Mutating a minibinder against a Eubacteriales metallopeptidase family protein

The starting design is a 94-residue helical minibinder that rests its first two helices against a metallopeptidase family protein from Eubacteriales.

Target sequence: MVTFEECAQMLDEIADSMPQELFRDLNGGMSLEPQAKLHPQSVRGELFILGEYVRNSIGNSIVFYYGSIMKVYGRLPNDRLYNELEKIMHHEVKHHNEHLSGCDDLGICDDEQIVSYLKSNGING

Starting binder sequence: MQFNDFFRLVFKVMMKKVEDNKLFALLYAIQVDVGYDAYDEAVGNGESDEDIALAILDATFDAFFKKIGEDEEIEEIGEEVREGIKERVEELDQ

Predicted structure:
Amino acid sequence: MVTFEECAQMLDEIADSMPQELFRDLNGGMSLEPQAKLHPQSVRGELFILGEYVRNSIGNSIVFYYGSIMKVYGRLPNDRLYNELEKIMHHEVKHHNEHLSGCDDLGICDDEQIVSYLKSNGING
Amino acid sequence: MQFNDFFRLVFKVMMKKVEDNKLFALLYAIQVDVGYDAYDEAVGNGESDEDIALAILDATFDAFFKKIGEDEEIEEIGEEVREGIKERVEELDQ
């Protein structure tokens, strides 16, 4: 079972391996929070936010939720968990770079995961 | 080489050849969306390092053209990136 510190180290290694230009102007930085975070549209307490790109008056930041990651991926072997963490990292960094580029209207912000969840629970039909 | 090594290789060559920041952000976002599946398929097929990197690039530009539409200048940029990847992979084989 990957610890909080091991997960944080994996995320740091992933970010360090990426072109650093992608993190330009990420003035709020990146953080790993110990708690899980449920999606606001969660019906049964089963839809977790694994990471998010946060924009507010203080700055732009990327937040990862250790509790959420362990609930969804905690049983994976470490190499598979690492691959899933890479995907989460790239997803959030993509949002940051879409914001910086002024390309917010590309429609690349995809809610497919939430739409699929809602369909499975019969909310959107 | 692992996925992130190939992703980084393709990304860095694109960064050198794609001078327009808006175009680069589009291509990066698309590479994020399609690159891992292209990598995973190419590895599963036993493809060479060069062909794995090119699969990521080709999936990126194919998806770009489907989303945004064909453009001759961008097709030429894609060919320049493709050649840059081949050169970079040859350097790593030494």

From binder helix 1, N4 and F7 touch target E86 and H90, while R8 and F11 reach the target stretch from S17 to L22. From binder helix 2, Y28, A29, V32 and Y36 line a target helix between K87 and N97, and binder D33 forms a salt bridge with target K94. All structures, and every verdict of stronger, weaker or unchanged binding, are computed rather than measured.

Each design is made from, and compared with, the best so far, called the parent sequence. Mutations always refer to the binder.

Problem. Binder F11 in helix 1 rests on target P19 and L22, and binder L26 in helix 2 grazes target L106. Is F11W+L26F expected to enhance or reduce affinity?

Solution. It is expected to reduce it. No reliable binding arrangement emerges. Added bulk may crowd the interface, but neither mutation can be blamed individually.

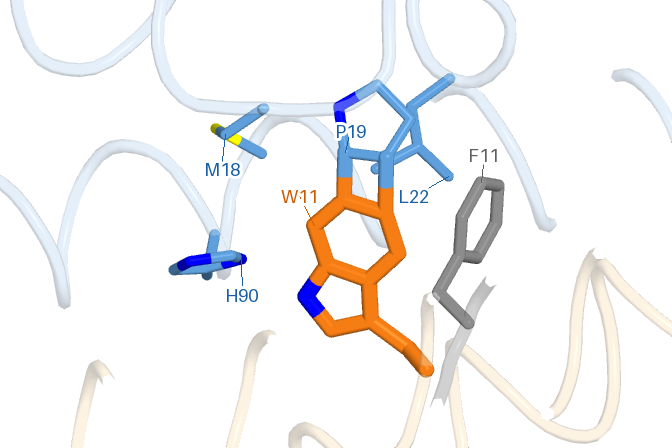
F11W is shown with the old side chain gray, the new one orange, and target M18, P19, L22 and H90 blue. Here and below, any dashes link polar atoms that lie close in one sampled model; the text counts only contacts that most of the models share.

Problem. F11Y+V32Q changes the same phenylalanine along with a helix 2 valine that lies against target H90 and K94. Good idea or bad idea for binding?

Solution. Bad idea: predicted binding drops sharply, and the binder's placement is uncertain. Both mutations add polar groups at packing sites, which may be costly to bury.

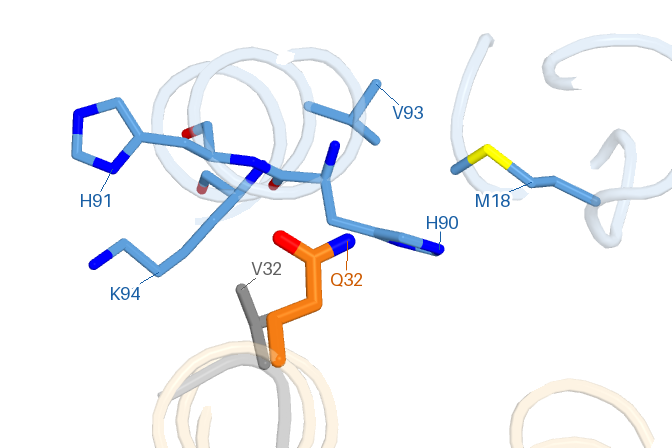
V32Q is shown with target H90, H91, V93 and K94.

Problem. Binder A29 in helix 2 sits against target K94. What consequence does A29D have for binding?

Solution. Modelled binding becomes much weaker, with no dependable structure. Aspartate might seem a natural partner for lysine, but it may lack room here or be repelled by nearby target E98.

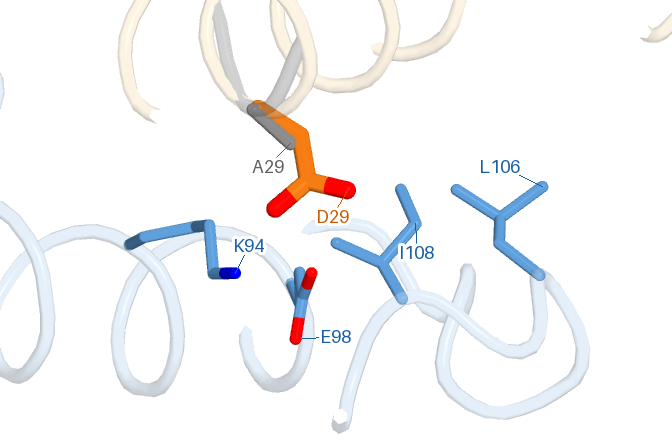
A29D is shown with target K94, E98, L106 and I108.

Problem. Binder V32 offers target H90 and K94 a compact hydrophobic surface. Does V32E enhance binding?

Solution. No, it greatly reduces predicted binding and leaves the complex poorly defined. Burying a carboxylate probably costs more than any attraction to the lysine repays.

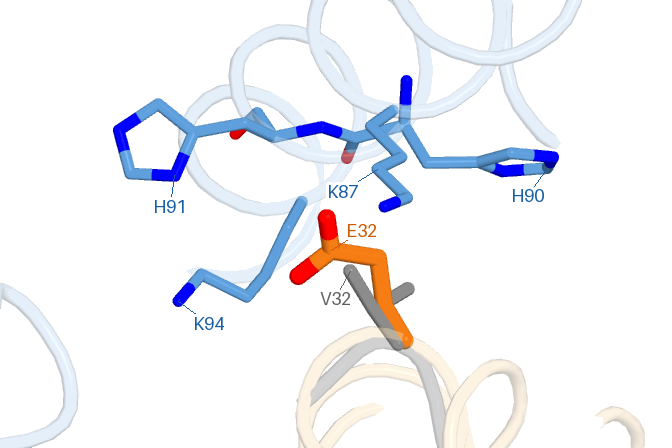
V32E is shown with target K87, H90, H91 and K94.

Problem. Binder F3 in helix 1 has no consistent target contact. Is F3S a help, a hindrance or neither?

Solution. Neither, by prediction, so it is not kept. The serine hydrogen-bonds to target N83 and binder F24 meets target L22, but binder F7 leaves target H90. These changes may cancel out.

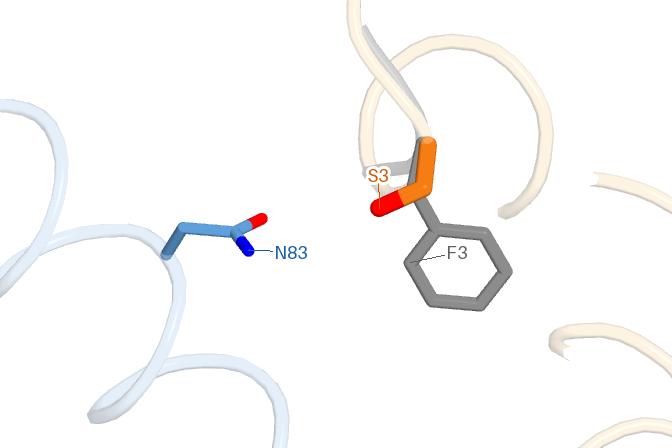
F3S is shown with target N83.

Problem. Binder Y28 in helix 2 nestles among target L22, V93, K94 and N97. Is Y28W expected to raise or lower affinity?

Solution. It is expected to lower it. No trustworthy pose is available, but the wider indole ring plausibly fits this site less well than tyrosine.

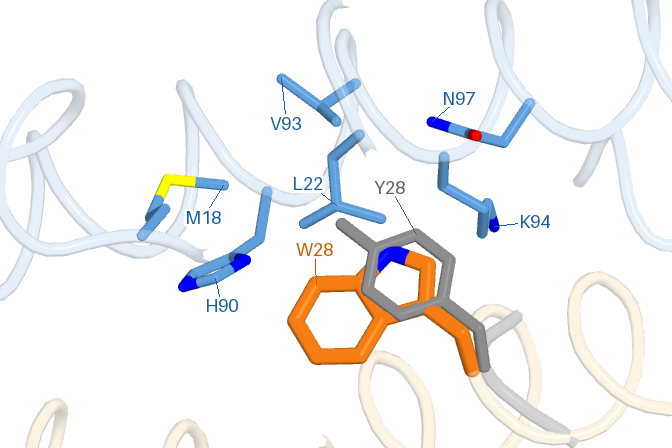
Y28W is shown with target L22, H90, V93, K94 and N97.

Problem. A29Y puts an aromatic side chain where a methyl group meets target K94. Good idea or bad idea?

Solution. Bad idea: computed binding falls steeply, and the binder finds no convincing position. Since both aspartate and tyrosine fare badly here, limited space is the simplest explanation.

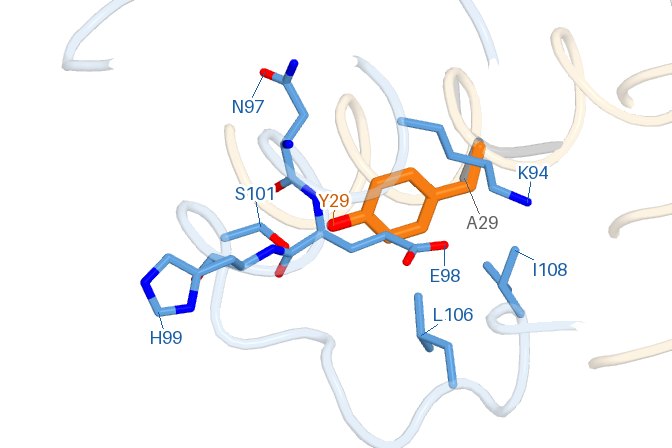
A29Y is shown with target K94, N97, E98 and L106.

Problem. Binder Y36 in helix 2 leans on target K87. What does Y36W do to binding?

Solution. Very little is predicted to change, and the parent sequence stays. Tryptophan touches target E86 as well as K87, so this site seems to accept a larger ring without rewarding it.

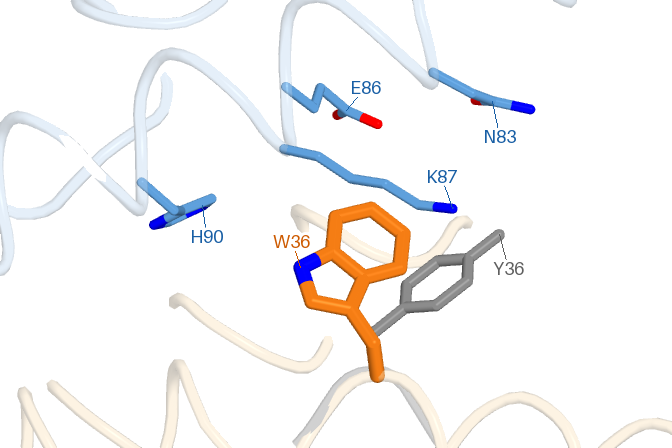
Y36W is shown with target N83, E86, K87 and H90.

Problem. Binder R8 in helix 1 hydrogen-bonds to the backbone of target S17. Does R8M enhance binding?

Solution. Yes, predicted binding improves greatly, and R8M enters the parent sequence. Methionine settles against target M18 and H90. Binder N4 gains a hydrogen bond to target H90, and binder K12 and F24 reach target P19 and E21, respectively. A flexible hydrophobic chain probably suits this patch better than a charged one.

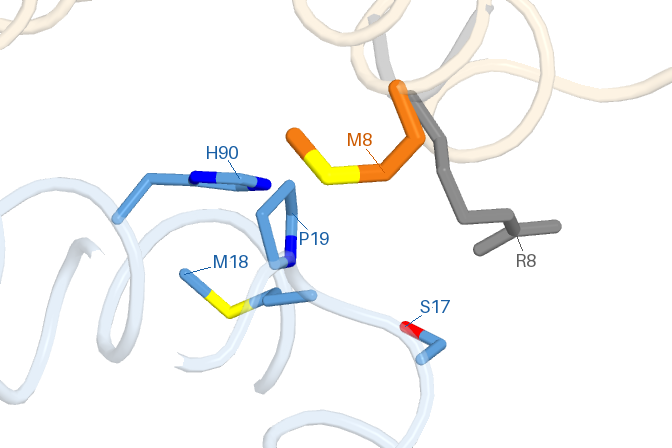
R8M is shown with target S17, M18, P19 and H90.

Problem. With R8M in place, binder V32 still contacts target H90 and K94. What is the verdict on V32E in this setting: help, hindrance or neither?

Solution. A large predicted hindrance, again without a reliable complex. The apparent cost of burying a charge persists despite the change in helix 1.

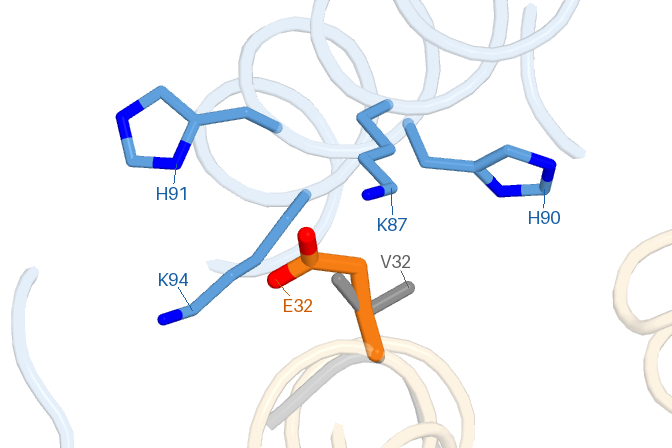
V32E is shown among target K87, H90, H91 and K94.

Problem. Binder K66 in helix 3 makes no lasting contact with the target. Is K66E expected to enhance or reduce affinity?

Solution. It is expected to do neither and is left behind. Glutamate also finds no steady partner, which likely explains why reversing the charge matters so little.

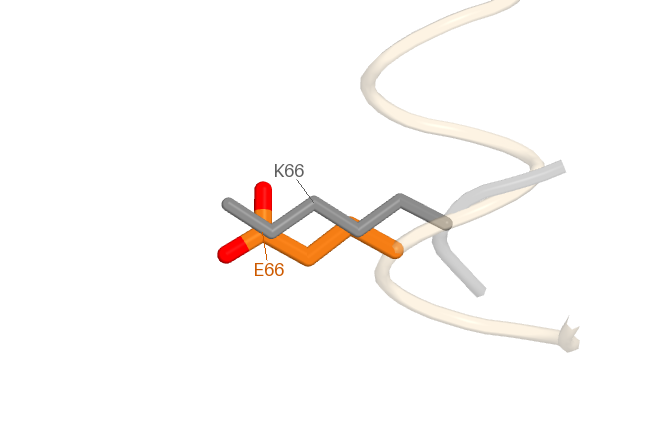
K66E is shown with no target residue close enough to draw.

Problem. In helix 2, binder L23 brushes target L118 and I123. Binder Y28 contacts target L22, V93, K94 and N97, and in this parent sequence also touches and hydrogen-bonds to target H90. Is L23E+Y28A a good idea or a bad one?

Solution. A bad one: modelled binding drops. The glutamate has no stable contact, and the alanine only skims target L22 and N97. The binder shifts, gaining contacts at target P19, E21 and R24 while its N4 and F7 lose theirs with target E86 and H90. Loss of the tyrosine is the likelier cause, though the pair does not isolate it.

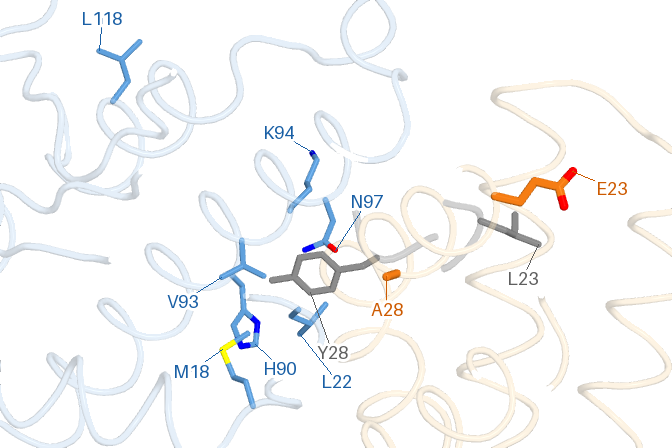
L23E+Y28A is shown with target L22, H90, V93, K94, N97 and L118.

Problem. Binder I68 in helix 3 lies against target I114. What consequence does I68Q have?

Solution. Essentially none for predicted binding, so it is not adopted. Glutamine only grazes target C109, and binder D33 loses its packing against target K94. The contacts do not explain why these losses are tolerated.

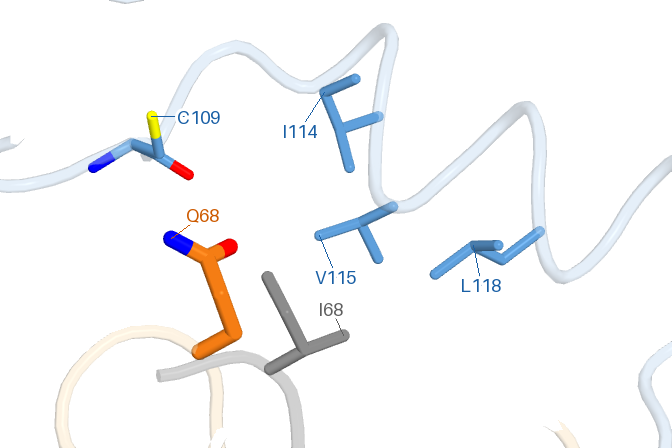
I68Q is shown with target C109, I114, V115 and L118.

Problem. Binder L23 lightly touches target L118 and I123, while binder Y36 rests on target K87. Does L23I+Y36Q enhance binding?

Solution. No, computed binding is about the same, and the parent sequence stands. Isoleucine meets target Y117, glutamine keeps only a faint contact with target K87, and binder M8 loses target H90. The gain may offset the losses, or all may be minor.

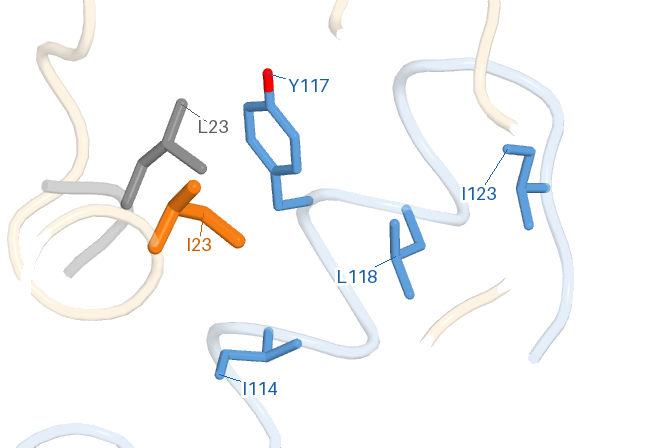
L23I is shown with target I114, Y117, L118 and I123.

Problem. Binder E73 in helix 4 touches target N124. Would E73D help, hinder or do neither?

Solution. Neither, in the prediction, and it is set aside. The shorter acid keeps both charge and contact, probably making this a conservative swap. Binder D20 gains target I123, while binder M8 and D33 lose packing against target H90 and K94, respectively.

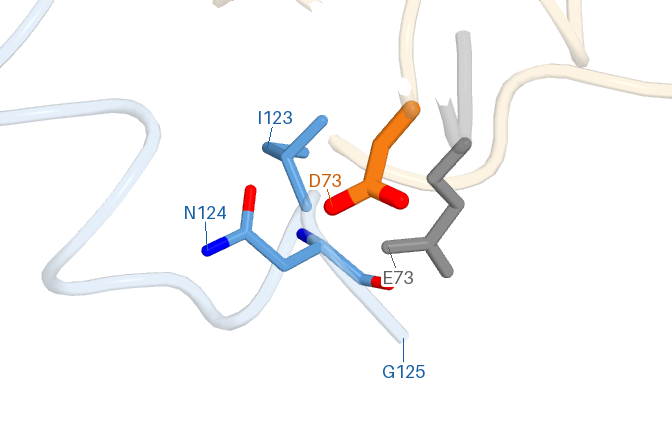
E73D is shown with target I123, N124 and G125.

Problem. Binder Q2, in the loop before helix 1, just reaches target N83, and binder F3 has no regular partner. Is Q2N+F3D expected to strengthen or weaken affinity?

Solution. It is expected to strengthen it, and both mutations join the parent sequence. Asparagine hydrogen-bonds to target N83, and aspartate forms a salt bridge with target K87. Binder N4 trades its hydrogen bond to target H90 for one to the backbone of target N83, and binder M8 loses target H90. Better polar pairing probably accounts for the gain, though neither mutation can take sole credit.

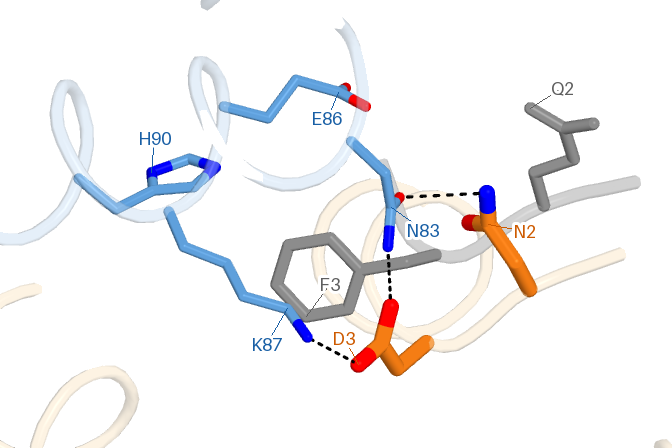
Q2N+F3D is shown with target N83, E86, K87 and H90.

Problem. Binder F11 presses its ring against target P19 and L22. F11V: good idea or bad idea for binding?

Solution. Good idea: predicted affinity rises, and the mutation is kept. Valine retains target P19 but gives up L22, so contacts alone do not explain the gain. A smaller side chain may sit more comfortably here, consistent with the poorer designs containing F11W or F11Y, although each carries a second mutation.

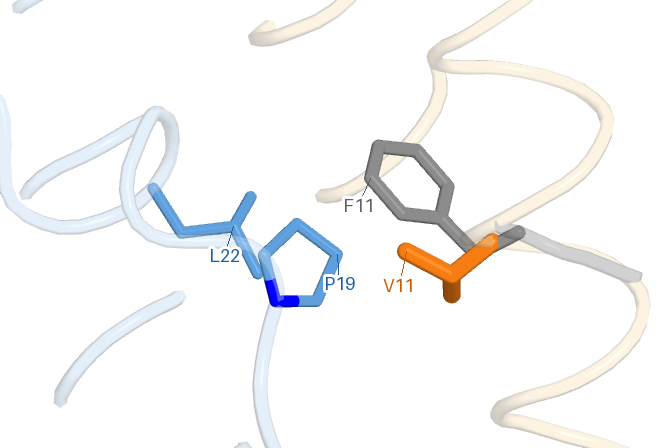
F11V is shown with target P19 and L22.

The best design overall is Q2N+F3D+R8M+F11V, predicted to bind far better than the starting design.

Its sequence: MNDNDFFMLVVKVMMKKVEDNKLFALLYAIQVDVGYDAYDEAVGNGESDEDIALAILDATFDAFFKKIGEDEEIEEIGEEVREGIKERVEELDQ

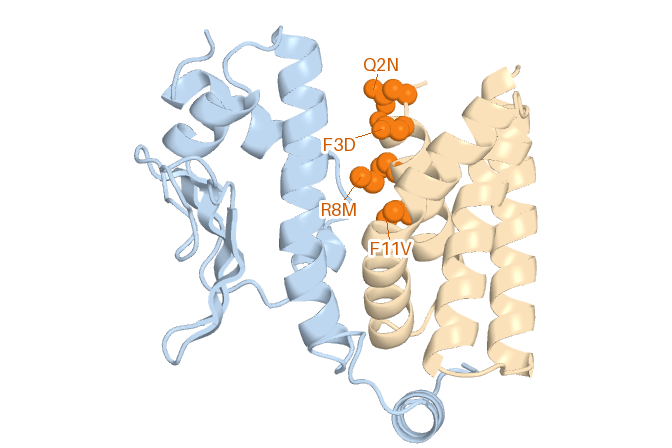
The final complex is shown with the target pale blue, the binder pale orange, and side chains that differ from the start as orange spheres.

For this target, the predictions favor an interface centered on binder helix 2, facing target H90 to N97: tyrosine at position 28, a tiny side chain such as alanine at 29, and a compact hydrophobe such as valine at 32. In binder helix 1, they favor methionine at 8 against target M18 and valine at 11 against target P19. At the binder's N-terminus, they favor the pairing of asparagine at 2 and aspartate at 3, which engage target N83 and K87.

Binder positions 36, 66, 68 and 73 tolerate the mutations tried, and 23 accepts isoleucine, all without predicted benefit. The predictions argue against tryptophan at 28, an acid or a large ring at 29, and an acid at 32. Less firmly, because the evidence comes from paired mutations, they also discourage alanine at 28, glutamine at 32 and enlarging the ring at 11.